Editing a minibinder against an AraC family transcriptional regulator

The target is an AraC family transcriptional regulator from unclassified Actinomycetota, possibly just one domain of it.

Target sequence: MPEVNPHLEVMPAWVRAGIRVQVPMAELHETFGPIYEKVSNAVTAGGGDIIGPAYACYFGEPTDIIDVEIGFGISAPIVSDELTVTQVPSAEVVVGTHIGPYEQLEDSYEKLVPWMVTNDIDLADHMYELYDTMPGDDPAGPITRLVFPMR

Starting binder: MTKAERVKLLEDFLEIVGNYYDDLTPEAKEMVDYNINRLKGYLLPEESNPLEMYPPIHLVMKILHIIEQDLINQQ

Folding the sequences together gives this model.
């Protein structure tokens, strides 16, 4: 399989529902699971349907405090007191694909980030990890898209 | 992140790991040591690189997961 395969594509509009937190990096490993469960329950309580990938959306310049929204793509906007629901417009993005264990994701960033620098990509203030499959779903390992919206 | 911030992040994280390290099985110690070495490579590279702007969160999470699973398995 080709590694990462950095390229530009148009990502269609979608709706995401999540919870945004600011947590120390050392606390992230225990943060994701409870938040995904909370988001899933809140989407159901709001009458919504999860249809898209689980995602992490990282905001801003990285520090030891991670500003991240954790959630799922949903079929249509809902009203919720617990969730941030965002209608994401269609956008041109840089995408790279990571196939393998999550602890190897840094290796994929190592290929993708220099590609973006070489190609003079002007990035938005956020990026996504889209978890297209889970461990065990695919013999090659989990599939994660690294998505960097432009502008 | 500045280099000073990356050094502090590493120091703070190693203190957390150090709170549990002596309680780990030899196998978990090896896995933790390996991944800490990778983490140091990303946080404090010998040469400046674009990845200095992207914290290695997945390595941090992996190390803590190894520790957590090893301690649970010993109960």
């Amino acid at each position: 399989m080709p590694e990462v395969n950095p390229h530009l594509e148009v990502m269609p509009a979608w709706v995401r529902a999540g919870i945004r937190v600011q947590v120390p990096m050392a606390e992230l490993h225990e943060t994701f699971g409870p938040i995904y469960e909370k988001v899933s329950n809140a989407v159901t309580a709001g009458g919504g349907d999860i249809i898209g990938p689980a995602y992490a959306c990282y905001f801003g310049e990285p520090t030891d405090i991670i500003d991240v929204e954790i959630g799922f793509g949903i079929s249509a906007p809902i009203v919720s007191d617990e969730l941030t629901v965002t209608q994401v417009p269609s956008a041109e993005v840089v995408v790279g694909t990571h196939i393998g264990p999550y602890e190897q994701l840094e290796d994929s960033y190592e290929k993708l980030v220099p590609w973006m620098v070489t190609n003079d990509i002007d990035l938005a203030d956020h990026m996504y990890e889209l978890y297209d499959t889970m461990p065990g779903d695919d013999p090659a390992g989990p599939i994660t898209r690294l998505v960097f919206p432009m502008r | 992140m500045t280099k000073a911030e990356r050094v502090k992040l590493l120091e703070d994280f190693l203190e957390i790991v150090g709170n549990y390290y002596d309680d780990l099985t030899p196998e978990a110690k090896e896995m933790v040591d390996y991944n800490i070495n990778r983490l140091k490579g990303y946080l404090l590279p010998e040469e400046s690189n674009p990845l200095e702007m992207y914290p290695p969160i997945h390595l941090v999470m992996k190390i803590l997961h190894i520790i957590e699973q090893d301690l649970i398995n010993q109960q």

Nothing here is measured in a laboratory: both the structures and the outcomes are computed predictions.

The starting binder is the first template, the best design so far. The first variant combines L9T and I57G. Binder Leu9 touches target Met25 and Asp64, while binder Ile57 nestles among target Met25, Leu28, Tyr58 and Ile66, its backbone hydrogen bonding to Glu106. The variant is predicted to bind less strongly than the template. It has no reliable pose. Both edits remove hydrophobic surface, and glycine may also loosen the helix.

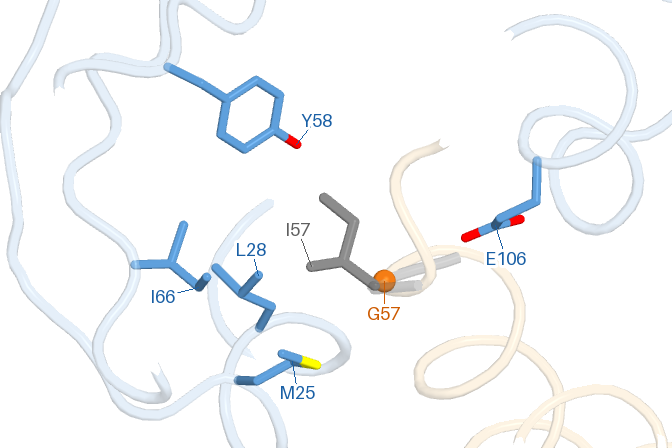
I57G overlaid on the template's pose, with the old side chain gray, the new residue orange and target Met25, Leu28, Tyr58, Ile66 and Glu106 blue. Each close-up shows one of several predicted models, with close polar atoms joined by dashes; the text goes by what most predictions agree on, which may be fewer bonds.

L59F and L64R alter the binder's third helix, where Leu59 grazes target Glu103 and Glu106, and Leu64 rests on target Ala26 and His29. Swapped into the template, they impair predicted binding. The binder's placement becomes uncertain. Arginine may be too long and polar for the patch by Ala26, or phenylalanine too bulky at position 59.

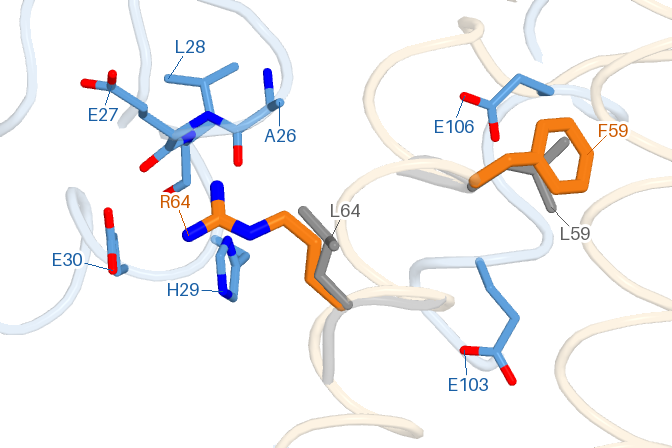
L64R and L59F overlaid on the template's pose near target Ala26, His29, Glu103 and Glu106.

P50F and M53F change the start of that helix, where Pro50 brushes target Val113 and Met53 brushes target Pro62. With both in place, the binder is expected to bind far better. The phenylalanines lie against a target loop, Phe50 on Glu61 and Phe53 on Pro62, probably covering it more fully. Binder Arg38 also gains salt bridges to target Glu106 and Glu110, while binder Tyr42 leaves Glu106 and Asp107. This variant becomes the template.

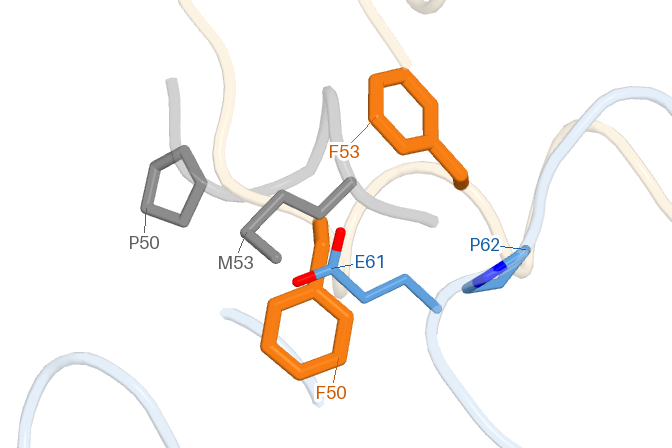
P50F and M53F beside target Glu61 and Pro62, with the old binder overlaid on the new pose.

Y42P replaces a second-helix tyrosine now hydrogen bonded to target Glu110, and M61E replaces a methionine against target Leu28, His29 and Phe32. This variant's computed binding is far weaker than the template's. No convincing pose emerges. Proline tends to break helices, and burying glutamate among greasy side chains is costly, so either could be responsible.

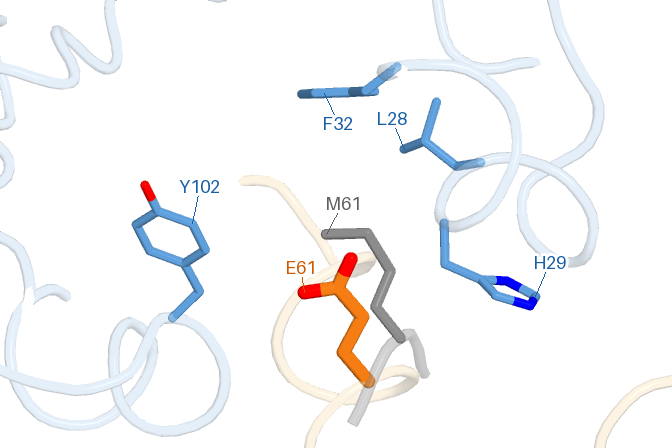
M61E with target Leu28, His29, Phe32 and Tyr102.

Next come I57D and L64P. Binder Ile57 now contacts target Met25, Tyr58, Pro62 and Ile66, and binder Leu64 still covers target Ala26 and His29. The edits severely impair predicted binding. The model cannot place the binder with confidence, perhaps because aspartate puts charge in a hydrophobic hollow and proline disrupts the main binding helix.

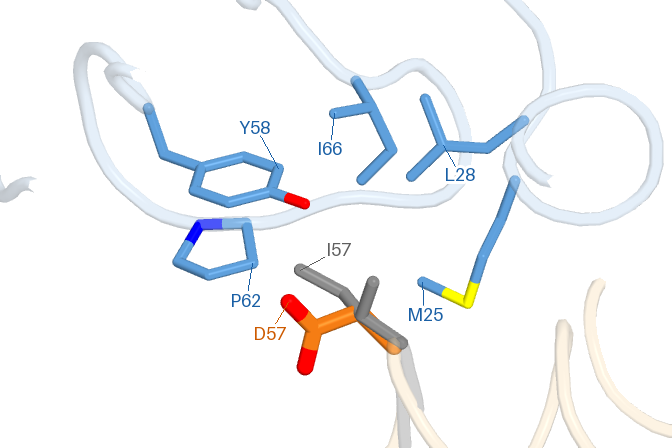
I57D overlaid on the template's pose among target Met25, Leu28, Tyr58, Pro62 and Ile66.

Y42E and K62A change polar contacts. Binder Tyr42 bonds to target Glu110, while binder Lys62 forms a salt bridge with target Glu106 and a hydrogen bond to the Glu103 backbone. With these edits, the binder is expected to bind far worse. Its pose is unresolved. Both make the binder more negative, which probably suits this acidic stretch of the target poorly.

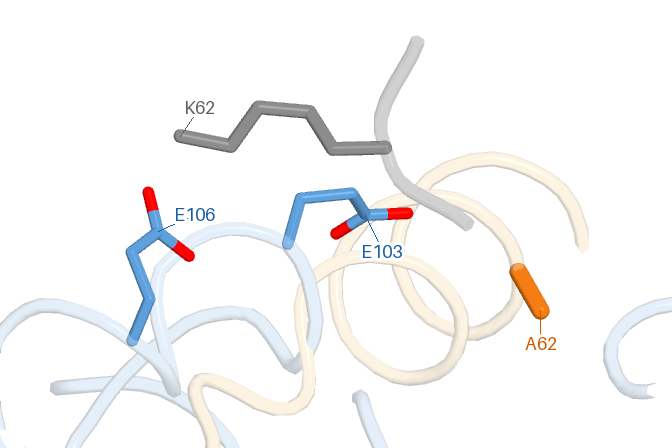
K62A overlaid on the template's pose near target Glu103 and Glu106.

L59F returns alongside K62Y. Binder Leu59 now leans on target Glu106, the salt bridge partner of binder Lys62. The variant is predicted to bind far less strongly than the template. Again there is no dependable pose. Tyrosine cannot replace lysine's charge, and the added rings may crowd the surface.

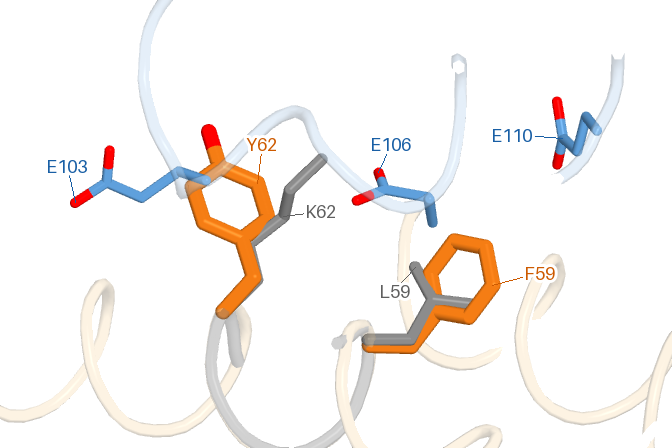
K62Y and L59F overlaid on the template's pose near target Glu103, Glu106 and Glu110.

F53M restores the original methionine where Phe53 touches target Pro62, and P55I replaces a proline against target Tyr109. Swapped into the template, the pair boosts predicted binding. Binder Met53 keeps the Pro62 contact, and Ile55 reaches both Tyr109 and Glu110, although binder Ile57 loses target Tyr58 and binder Met61 loses target Phe32. Isoleucine may pack better and regularize the helix, but its share of the gain is unknown. This variant becomes the template.

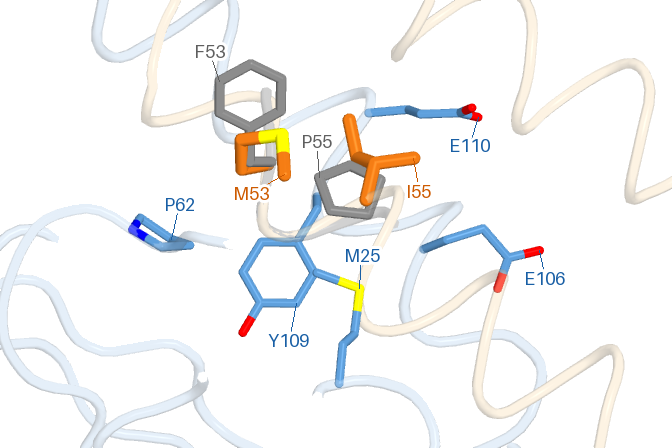
P55I and F53M with target Pro62, Tyr109 and Glu110.

F50M and L59W replace the binder residues resting on target Glu61 and Glu106, respectively. With them, the binder is expected to bind far worse. Neither new side chain holds a steady contact, and binder Leu51 loses target Phe148, while binder Arg38 stops packing on target Glu106. Methionine may be too flexible to stand in for the ring, and tryptophan too large for its site.

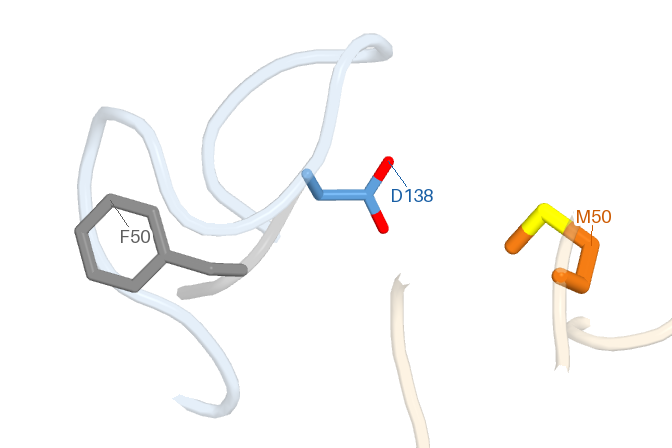
F50M with target Asp138, the old binder overlaid on the new pose.

F50W enlarges the ring on target Glu61, and Y54H changes a tyrosine surrounded by target Tyr58, Pro62, Tyr109, Met127 and Phe148. Computed binding falls far below the template's. No trustworthy pose is found. Smaller, more polar histidine probably fills this largely aromatic pocket poorly, though tryptophan could also contribute.

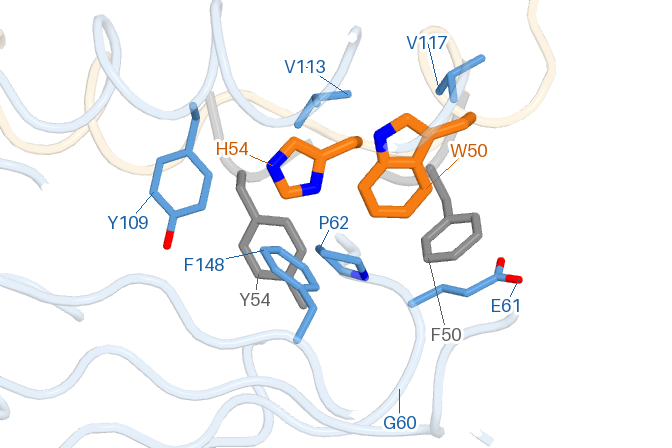
Y54H and F50W overlaid on the template's pose near target Glu61, Pro62, Tyr109 and Phe148.

R38H replaces the arginine bridging target Glu106, Asp107 and Glu110, and M61L replaces the methionine on target Leu28 and His29. Together they leave predicted binding about the same. Binder His38 hydrogen bonds to Glu110, and Leu61 keeps methionine's partners, while binder Val60 loses target Ala26 and binder Glu68 loses its bond to His29. The arginine's salt bridges may matter less than they appear to, unless leucine compensates. The template stays.

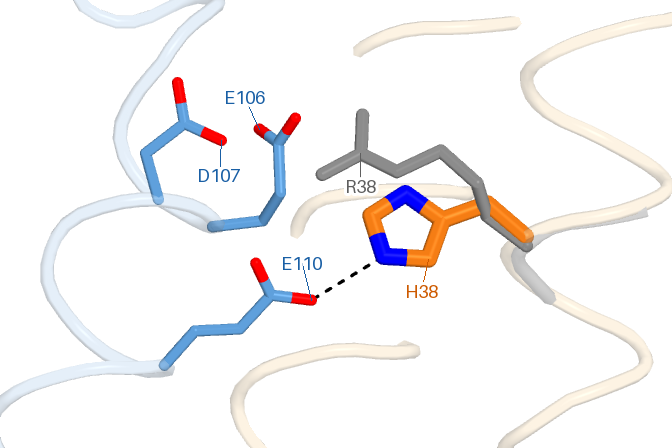
R38H with target Glu106, Asp107 and Glu110.

E52P and I55M follow. Binder Glu52 only skims target Val113, and binder Ile55 lies on target Tyr109 and Glu110. With these edits, the binder is expected to bind worse. Pro52 now packs against Val113 and Met55 adds target Glu106, but binder Leu51 loses target Met116 and Phe148. The new contacts apparently do not repay that loss of hydrophobic packing.

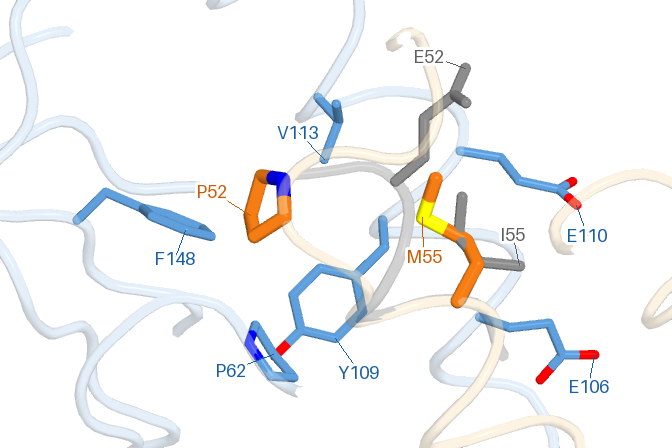
I55M and E52P with target Glu106, Tyr109, Glu110 and Val113.

I16Y changes a first-helix residue grazing target Ala26, and L51Q changes the leucine among target Val113, Met116, Leu123 and Phe148. The variant is predicted to bind less strongly than the template. Binder Tyr16 finds no lasting contact, Gln51 retains only Val113 and Leu123, and binder Glu68 sits near the like-charged target Glu30. A polar amide is probably a poor match for leucine's greasy pocket.

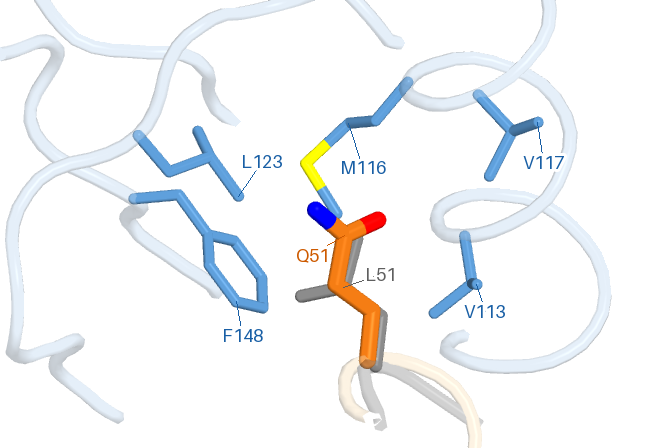
L51Q with target Val113, Met116, Leu123 and Phe148.

I55E and L59N put polar side chains where Ile55 touches target Tyr109 and Glu110, and Leu59 touches target Glu106. Swapped in, they sharply impair predicted binding. The binder has no well-defined placement. Both edits give up hydrophobic packing, and the new glutamate may be repelled by the target's own.

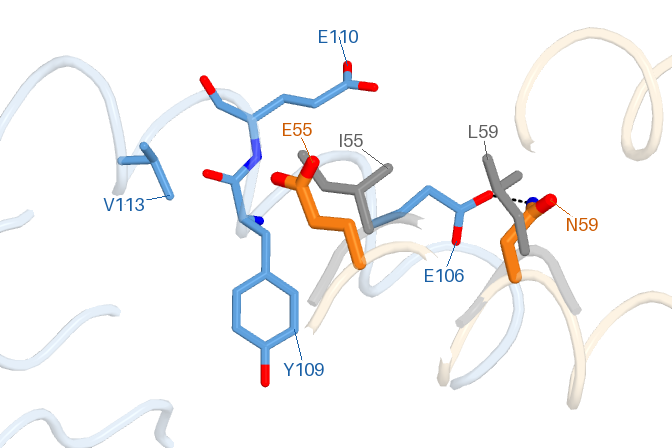
I55E and L59N with target Glu106, Tyr109, Glu110 and Val113.

M61L reappears with L64S. Binder Met61 contacts target Leu28 and His29, and binder Leu64 contacts target Ala26 and His29. With this pair, the binder is expected to bind worse. Leu61 adds target Phe32, but Ser64 and binder Val60 both lose Ala26, and binder Leu51 loses target Phe148. Since M61L was tolerated alongside R38H, the small, polar serine is the likelier cause, though it is not tested alone.

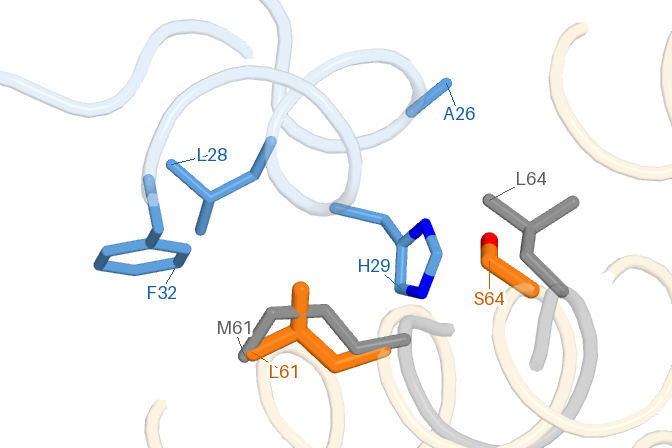
M61L and L64S with target Ala26, Leu28, His29 and Phe32.

Y42Q and E68K replace hydrogen-bonding binder residues: Tyr42 pairs with target Glu110, and Glu68 with target His29. The variant's computed binding is far weaker than the template's. Its pose is too uncertain to read contacts from. Glutamine lacks tyrosine's broad packing surface, and lysine cannot accept a hydrogen bond from histidine, so either may matter.

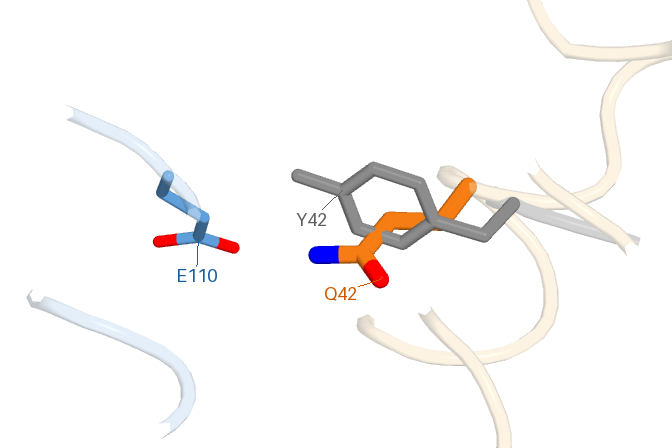
Y42Q overlaid on the template's pose beside target Glu110.

F13M and I16M alter first-helix residues that each lightly touch target Ala26. Swapped into the template, they impair predicted binding. Binder Met16 settles on Ala26, Met13 makes no stable contact, and binder Leu9 loses target Asp64. These small shifts do not clearly explain the result.

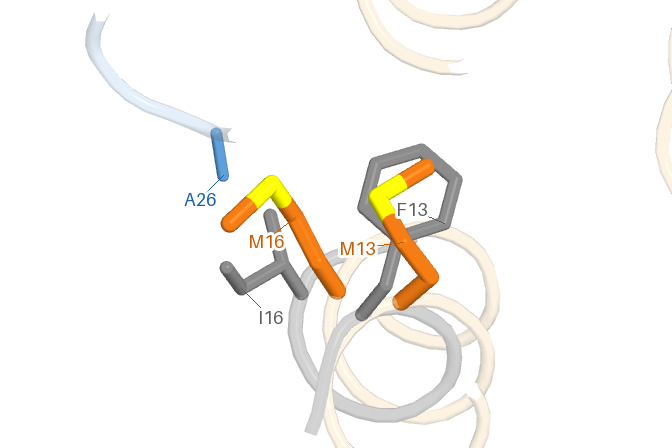
I16M and F13M with target Ala26.

The best design overall is the template produced by F53M and P55I. Because position 53 has returned to methionine, it differs from the start only by P50F and P55I, and it is predicted to bind far better, with a confident interface.

Final binder: MTKAERVKLLEDFLEIVGNYYDDLTPEAKEMVDYNINRLKGYLLPEESNFLEMYIPIHLVMKILHIIEQDLINQQ

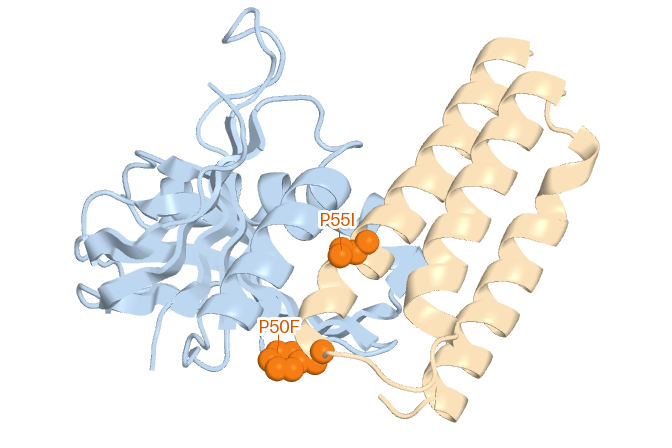
The final complex, with the target pale blue, the binder pale orange and side chains that differ from the start as orange spheres.

Since edits always come in pairs, preferences at single positions remain inferences. The predictions favor a largely hydrophobic third helix. At its start, they favor Phe50 on target Glu61, Leu51 in the pocket around target Val113 and Phe148, Tyr54 among the target's aromatics, and Ile55 on target Tyr109. Farther along, they favor Ile57 by target Met25 and Ile66, Leu59 on target Glu106, methionine or leucine at 61 by target Leu28, and Leu64 on target Ala26. Binder His58, never edited, hydrogen bonds to target Glu129.

Around this core, the predictions favor binder Lys62 and Tyr42 facing target Glu106 and Glu110, and binder Glu68 facing target His29, while position 38 appears to accept arginine or histidine. They disfavor polar or charged replacements in the hydrophobic sites, added negative charge near the target's acidic helix, large rings at 59, and new prolines or glycines in the contacting helices.